# Side-chain swaps in a minibinder against SGF29

The target is the C-terminal domain of human SAGA-associated factor 29 (SGF29).

Target sequence: GDYVARPGDKVAARVKAVDGDEQWILAEVVSYSHATNKYEVDDIDEEGKERHTLSRRRVIPLPQWKANPETDPEALFQKEQLVLALYPQTTCFYRALIHAPPQRPQDDYSVLFEDTSYADGYSPPLNVAQRYVVACKEPKKK

Starting binder: GIPGYTLKERLVVELDEGADVDAFIEKFQEKVDEFLEAVGLTKVRAQLTSRGQIVYADFYRKKGSKQKFSALFIKAMKHNLLRLKKYYDKLARQ

Computed backbone of the complex, before any changes:
Amino acid sequence: GDYVARPGDKVAARVKAVDGDEQWILAEVVSYSHATNKYEVDDIDEEGKERHTLSRRRVIPLPQWKANPETDPEALFQKEQLVLALYPQTTCFYRALIHAPPQRPQDDYSVLFEDTSYADGYSPPLNVAQRYVVACKEPKKK
Amino acid sequence: GIPGYTLKERLVVELDEGADVDAFIEKFQEKVDEFLEAVGLTKVRAQLTSRGQIVYADFYRKKGSKQKFSALFIKAMKHNLLRLKKYYDKLARQ
């Protein structure tokens, strides 16, 4: 809702590349200006430490704690739910469906990334840590 | 080429004049090798080469392998290649 991420918080940030393609990247909040309603974020990638100034809709705070499936089931994404998930060993988030939620707090999600190379449009399952899975704020497609 | 492997995808990036191409290649080769291991693509190899400031990132699959070489994987590699290009170009301007 009205939550504003604080300096040092990790976020998924939607940035525009030089070629015009947009991508969700792992970033860290530097500041938030109430005067302009914009974040400043730094790209987490060591070799891509680029500062971006972004509107609130381009920033999704990452979870700060691991949900326990037994005590906090409502905090978990459920099977077939659309999410943004960090693609393994990258700093970019992509659209995916939850394949299986974690069974214990230390377990990863299993997700199916959207991928047109596969007949059904989804990759085989890949594991992604809870902290790198967020709700997908997908623009409506008609 | 790589003996016993088939070229499946080539990504091309041109670094700005003065950018350190050798350092770029070494860094990206390290990153992509880690990425291939992480997603379980054991029959896929990446080979980076250059001509002047132009870098080629070639992705090969072992002949006879059934491993999928996906559009999302290539998109992720392209995104990482472009971000690394920005970094090395920036260093060259300092």

Every structure here is predicted, and every effect on binding is computed from those models rather than measured.

## The acidic loops and their neighbors

Trial 1 is K27R+K78R. The binder's K27, on helix 1, forms a salt bridge with target E47, while K78, on helix 2, only grazes target D19. Predicted affinity rises slightly, and this becomes the parent sequence. R27 keeps its bridge and R78 makes one to D19. Arginine's longer reach may explain the gain, though neither swap is tested alone.

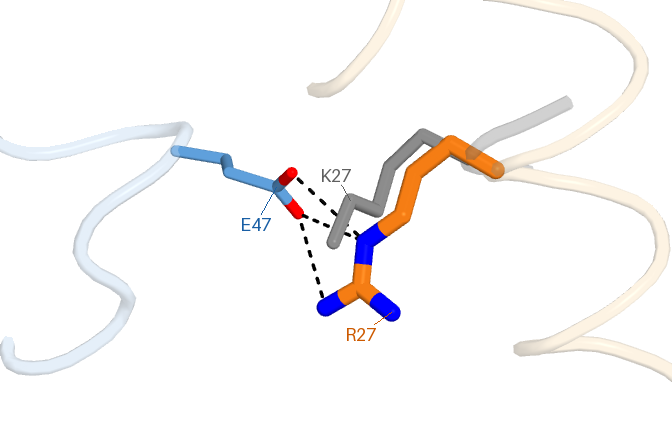
K27R beside target E47, with the old side chain gray, the new one orange and the target residue blue. Only one of the repeated predictions is pictured each time, with dashes for its possible hydrogen bonds; some don't hold up in repeat predictions, and the text doesn't count them.

Trial 2, E34H+F73V+R78Y, replaces that D19 partner and two residues with marginal contacts: E34 near target Q89, and F73 near target Y87 and D115. It ranks about the same, so the parent stays. Y78 loses the salt bridge while V73 settles against target Y87, changes that may offset each other.

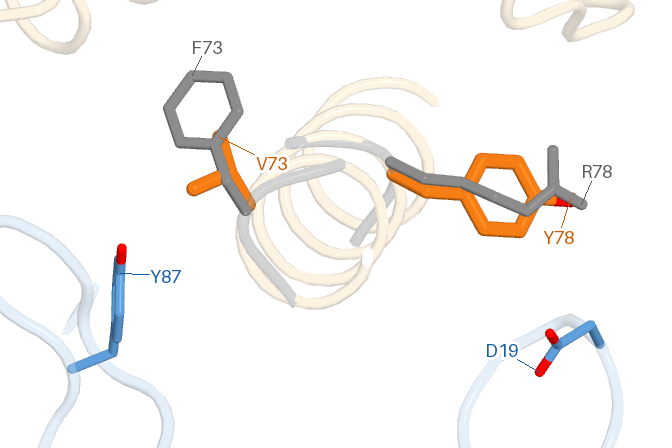
F73V+R78Y with target D19 and Y87.

In trial 3, F35I+A71P+Y87R, F35 starts against target Q89 and T90, the A71 backbone hydrogen-bonds to target D115 and S117, and the binder's own Y87 rests on target E47. Predicted binding hardly changes, and nothing is kept. I35 holds similar contacts, but proline, lacking an amide hydrogen, loses the backbone bonds. R87 bridges to target E46 and E47 as binder R27 and K31 release E47, which looks like an even trade.

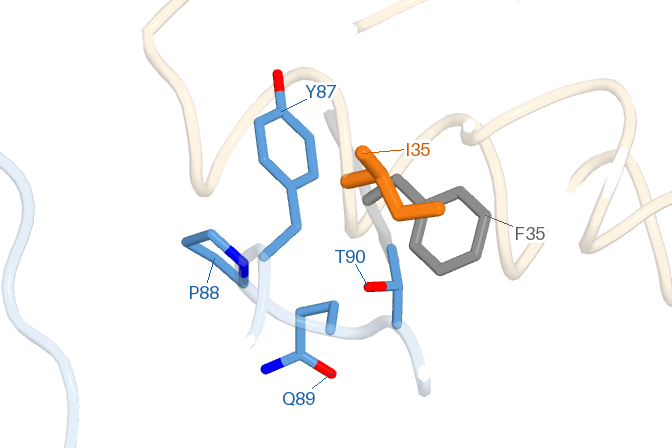
F35I beside target Y87, P88, Q89 and T90.

Trial 4 puts R83T+Y87N into helix 2. R83 pairs with target D43 and D45 and hydrogen-bonds to target T91, and binder Y87 lies against target E47. The variant ranks far worse, with no reliable placement on the target. Two shorter, neutral residues probably serve this acidic patch poorly.

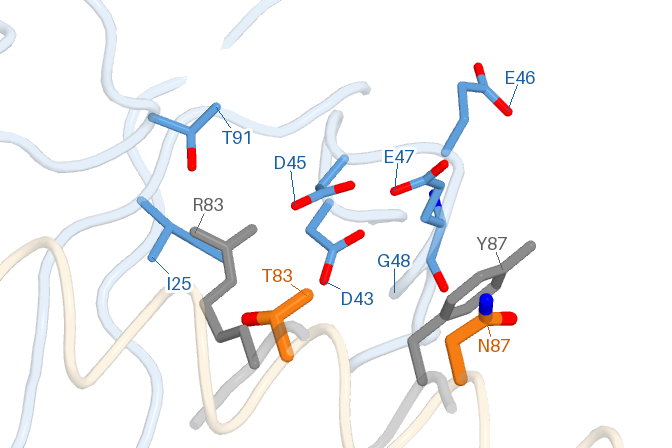
R83T+Y87N with target residues including D43, D45, E47 and T91.

## Helix 2 and the aromatic patch

Trial 5 is A71K+H79M. A71 supplies the backbone bonds to target D115 and S117, while H79 sits against target Q23 and Y94, hydrogen-bonding to the latter. Predicted affinity falls sharply. K71 bonds to target T116 and S117 but not D115, and M79 touches target Q23 and I25 but not Y94. Some helix 1 packing also goes, so the damage may be spread over several sites.

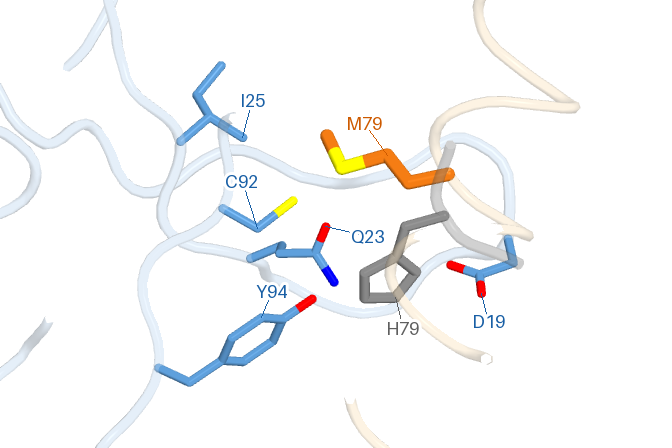
H79M among target Q23, I25, C92 and Y94.

Trial 6, K31N+L72H, changes a lysine paired with target D45 and E47 and a leucine nestled among target Y87, Y94, F113 and D115. Predicted binding is much weaker, and the modelled complex is too uncertain to read. A polar histidine plausibly suits that aromatic pocket badly, though the lost charge could matter too.

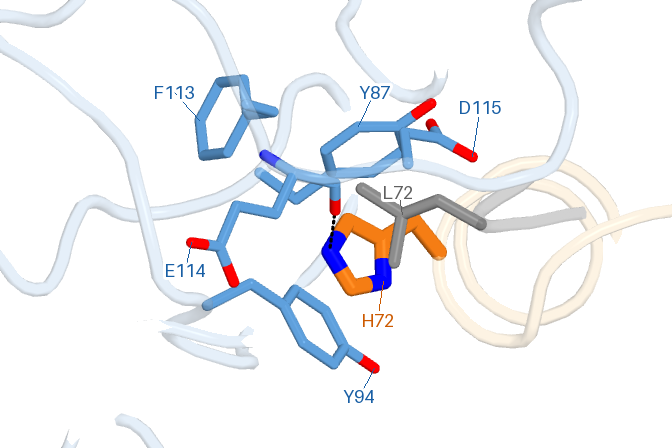
L72H with target Y87, Y94, F113 and D115.

Trial 7 combines V39F+A76I+L82I. V39 touches target Y87 and P88, A76 meets target Y87 and Y94, and L82 lies on target D19. The ranking is essentially level, leaving the parent in place. F39 and I76 still meet their tyrosines, and I82 adds target V18, while helix 1 loses packing against target Q89. These positions seem to accept other hydrophobic shapes without benefit.

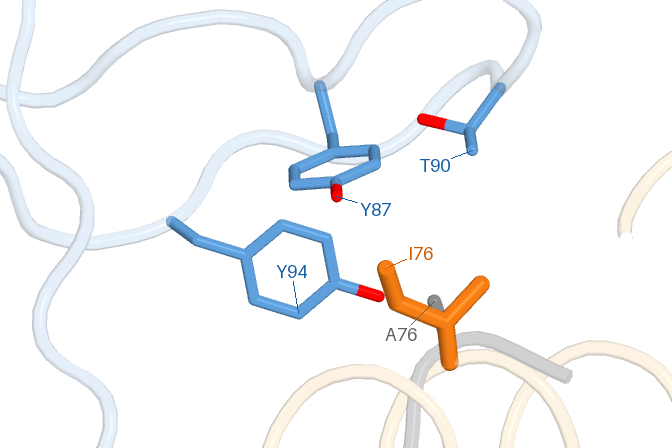
A76I beside target Y87, T90 and Y94.

Trial 8 is F35Y+S70K+F73R. F35 leans on target Q89 and T90, and F73 skims target Y87 and D115. S70, in the loop before helix 2, hydrogen-bonds to target D115 and touches target Y118. This ranks far worse and yields no trustworthy binding geometry. Long cationic side chains may crowd the start of the helix despite the nearby aspartate, but the added hydroxyl at 35 cannot be excluded.

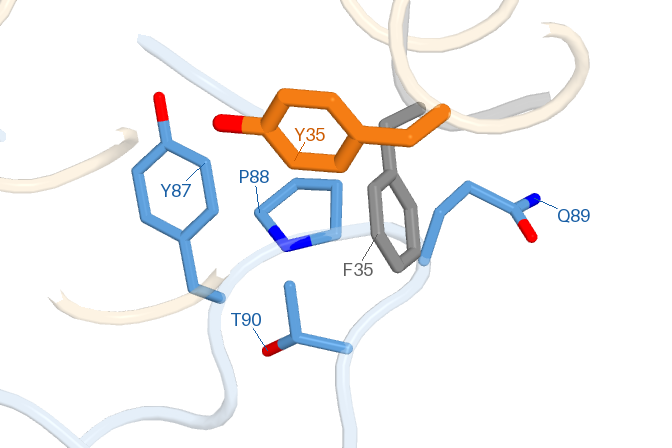
F35Y next to target Y87, P88, Q89 and T90.

Trial 9, S70N+H79T+L84Y, alters the binder's hydrogen-bond partners for target D115 and Y94, plus a leucine resting on target E47. Predicted affinity falls steeply. No dependable complex emerges, so the new contacts are unknown. Disturbing two polar anchors together is one possible cause.

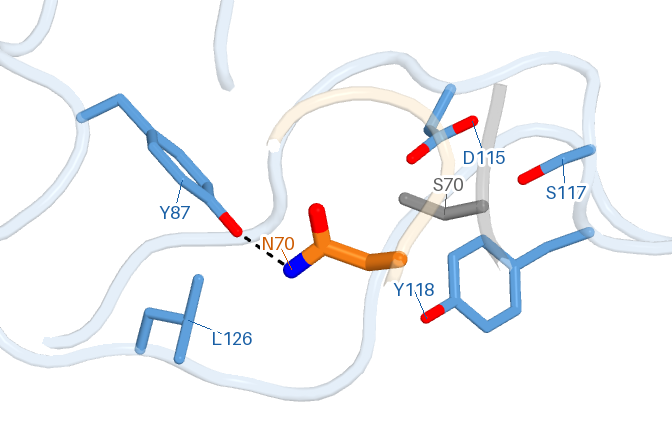
S70N with nearby target residues, including D115, S117 and Y118.

With S70I+L72M, trial 10 changes the serine bonded to target D115 and the leucine in the aromatic pocket. Predicted binding is far weaker, again without a credible docked position. Isoleucine cannot make serine's side-chain hydrogen bond, and flexible methionine may fill the pocket less well than branched leucine.

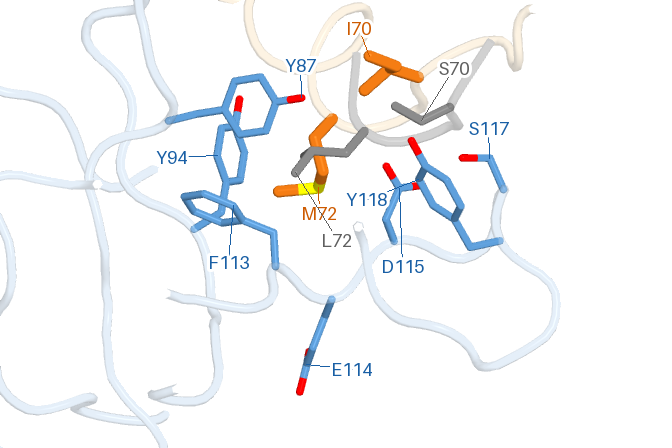
S70I+L72M with target Y87, Y94, F113, D115 and Y118.

Trial 11 is R27K+H79F, at the arginine bridging to target E47 and the histidine against target Q23 and Y94. It ranks slightly worse, so the parent sequence still comes from trial 1. K27 retains the bridge, and F79 leaves Y94 to lie across target A17, Q23, I25 and C92. The binder's A76 backbone now bonds to target Y94, which may soften the loss.

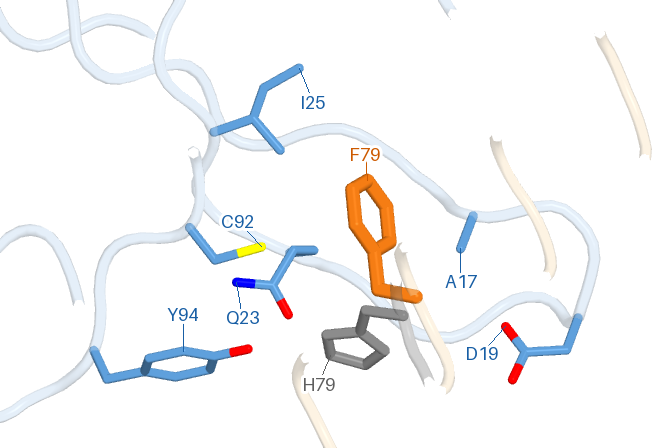
H79F among target A17, Q23, I25, C92 and Y94.

## Helix 1 and the loop before helix 2

Trial 12 makes the swaps F35T+K68P. F35 contacts target Q89 and T90, whereas the loop residue K68 scarcely reaches target S117 and Y118. Predicted binding is much stronger, and both swaps enter the parent sequence. T35 meets target Y87, and P68 sits against S117 and Y118. Binder V39 also reaches target L126, and the F69 backbone bonds to target S117. Proline may steady the loop while a smaller residue 35 lets helix 1 settle, but the credit cannot be divided.

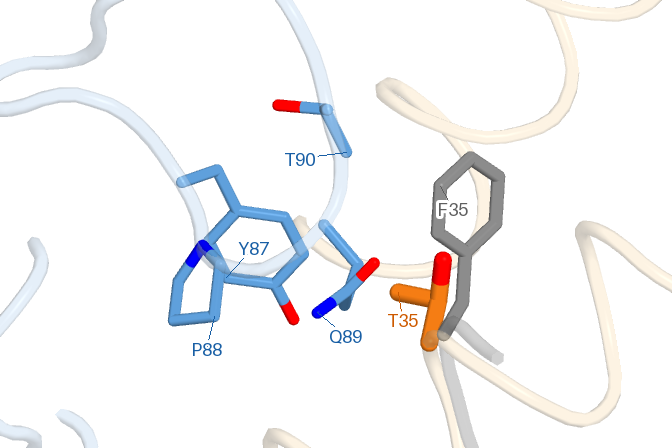
F35T beside target Y87, P88, Q89 and T90.

Trial 13, T35K+L82P, replaces the threonine on target Y87 and a leucine that now has no consistent target contact. Predicted affinity falls. K35 touches target T90 and P82 touches target V18, but R78 loses its bridge to target D19, and H79 its hydrogen bonds to target Q23 and Y94. Those nearby losses suggest that proline distorts helix 2, although the lysine may contribute.

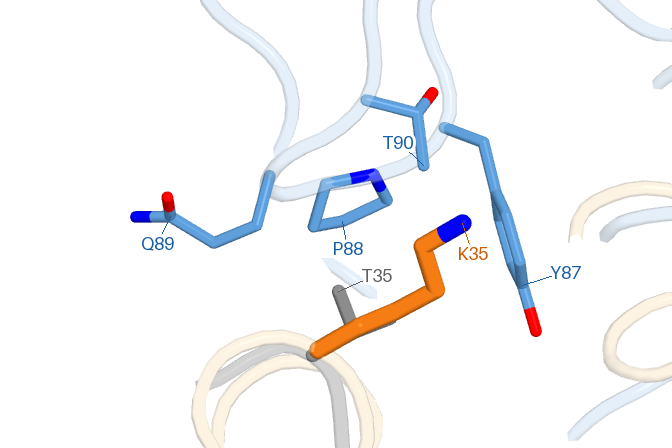
T35K against the target loop from Y87 to T90.

Trial 14 is T35V+F69V+K90R. T35 touches target Y87, F69 bonds through its backbone to target S117, and K90 has no regular partner. The variant ranks better and becomes the parent sequence. V35 covers target Y87, Q89 and T90, V69 preserves the backbone bond, and R90 only brushes target E46 and K49. Valine's broader packing is a candidate explanation, though the other swaps could act indirectly.

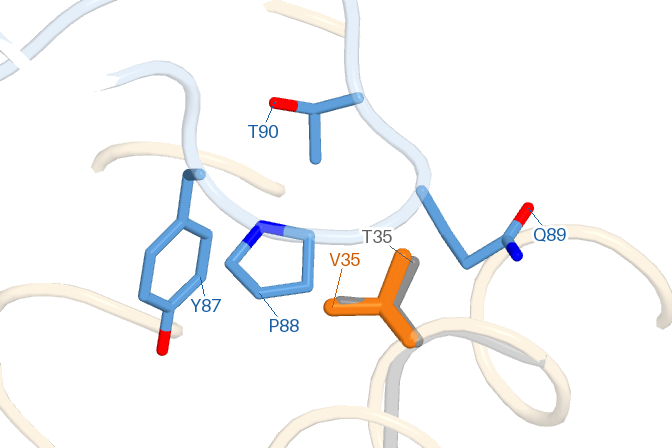
T35V with target Y87, P88, Q89 and T90.

## The target's Y87 loop and adjoining strands

In trial 15, F28M+V35N+H79F, F28 has no lasting target contact, V35 lies on the target's Y87 loop, and H79 hydrogen-bonds to target Q23 and Y94. Predicted binding is weaker. M28 stays out of contact, N35 bonds to the backbone of target P88 and Q89, and F79 meets target V15, Q23, I25 and C92. Binder R78 and L82 both let go of target D19. The new contacts apparently fail to repay the lost ones.

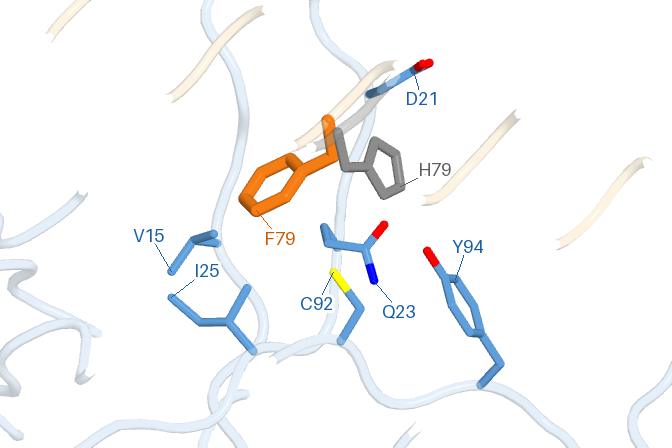
H79F with target V15, Q23, I25, C92 and Y94.

Trial 16, A71N+H79W, changes the same histidine and the alanine whose backbone binds target D115 and S117. Predicted affinity holds about steady, and the parent is retained. N71 bonds to target T116 and S117, while W79 spreads over target V15, A17, Q23, I25 and C92. A broad ring can perhaps replace histidine's hydrogen bonds with packing.

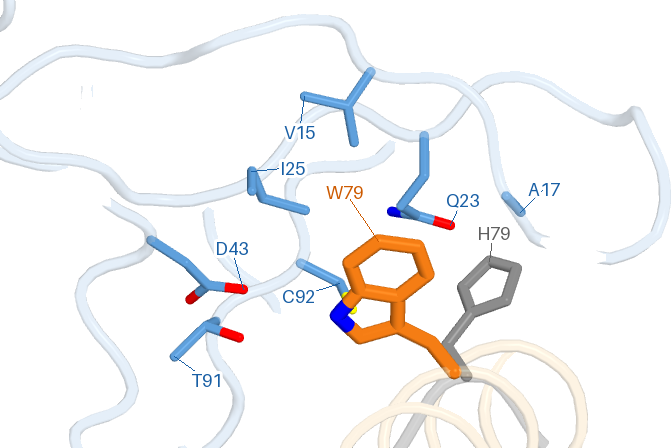
H79W among target V15, A17, Q23, I25 and C92.

Trial 17 pairs V35T+A71W, at the valine on target Y87, Q89 and T90 and the alanine bonded to target D115 and S117. It ranks level with the parent and is not kept. T35 hydrogen-bonds to the backbone of target Q89, and W71 keeps both backbone bonds, suggesting that the main chain matters most at 71. The tie also cautions against crediting V35 alone for trial 14.

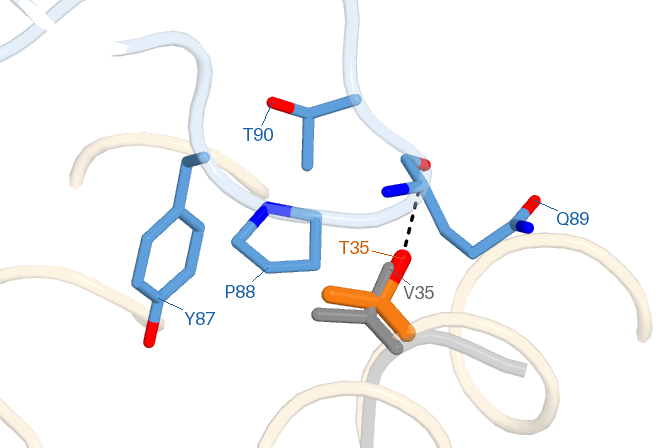
V35T beside the target loop from Y87 to T90.

Trial 18 is V35E+F73L+H79Y. V35 rests on the target's Y87 loop, F73 only grazes that tyrosine, and H79 bonds to target Q23 and Y94. Predicted binding is about unchanged, as the parent stays in place. E35 keeps valine's packing partners, presumably through its methylene groups, and L73 remains peripheral. Y79 covers target A17, Q23, I25 and C92, again consistent with aromatic packing standing in for polar bonds.

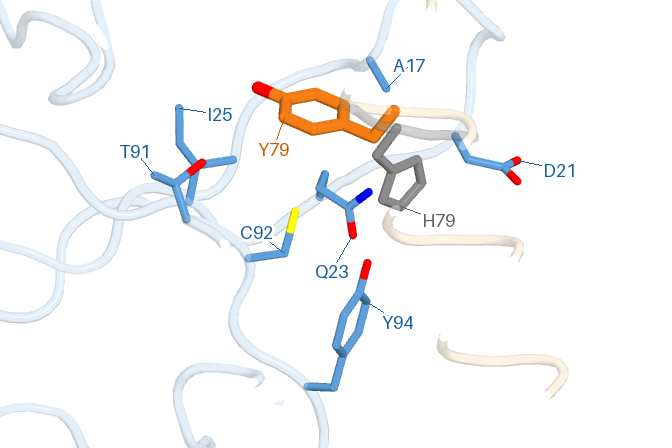
H79Y with target A17, Q23, I25, C92 and Y94.

Trial 19, V39L+R83K, changes the valine against target Y87, P88 and L126 and the arginine engaging target D43, D45 and T91. The ranking barely moves, and neither swap is adopted. Both new residues keep those partners. Set beside trial 4, this suggests that a long, positive side chain at 83 matters more than arginine specifically.

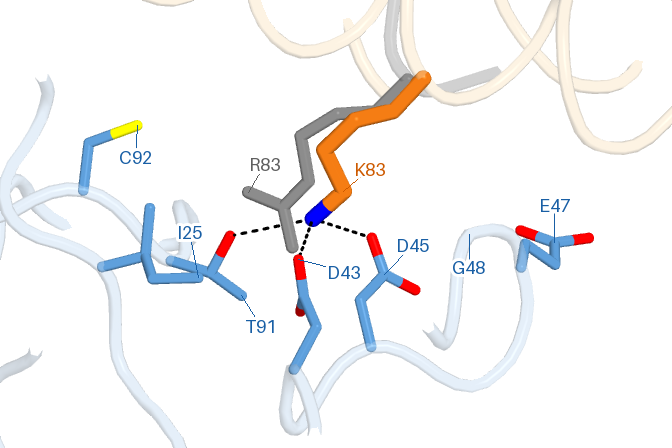
R83K with target residues including D43, D45 and T91.

## What this surface asks of a binder

The best design is the one from trial 14, which ranks far better than the start and has a confidently predicted interface. Relative to the start, it carries K27R+F35V+K68P+F69V+K78R+K90R.

Final binder: GIPGYTLKERLVVELDEGADVDAFIERFQEKVDEVLEAVGLTKVRAQLTSRGQIVYADFYRKKGSKQPVSALFIKAMRHNLLRLKKYYDRLARQ

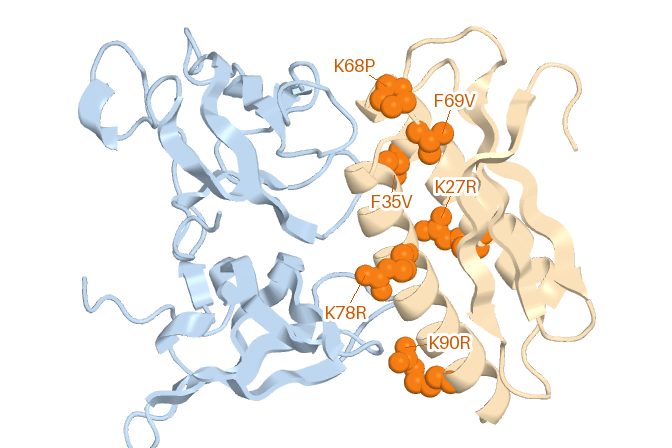
The whole final complex, with the target pale blue, the binder pale orange and side chains that differ from the start as orange spheres.

The predictions favor a binder loop that lies closely along target D115 to Y118, with proline at 68, serine at 70 and backbone hydrogen bonds from 69 and 71. Next to it, binder L72 fills the pocket formed by target Y87, Y94 and F113. Every variant that changes S70 or L72 ranks far worse, although each carries more than one swap.

On helix 1, the models favor a compact valine or threonine at 35, with glutamate also tolerated, and a hydrophobic residue at 39. At binder position 79, histidine's hydrogen bonds are never bettered. Tryptophan and tyrosine appear in variants that tie, whereas those with phenylalanine, and especially methionine or threonine, rank worse.

Around the target's acidic residues, the predictions favor long, positive side chains: arginine or lysine at 83 for target D43 and D45, with more modest support for arginines at 27 and 78. They argue against short neutral replacements at binder 83 and 87 together, larger residues at 70, a polar residue at 72 and proline in the middle of helix 2.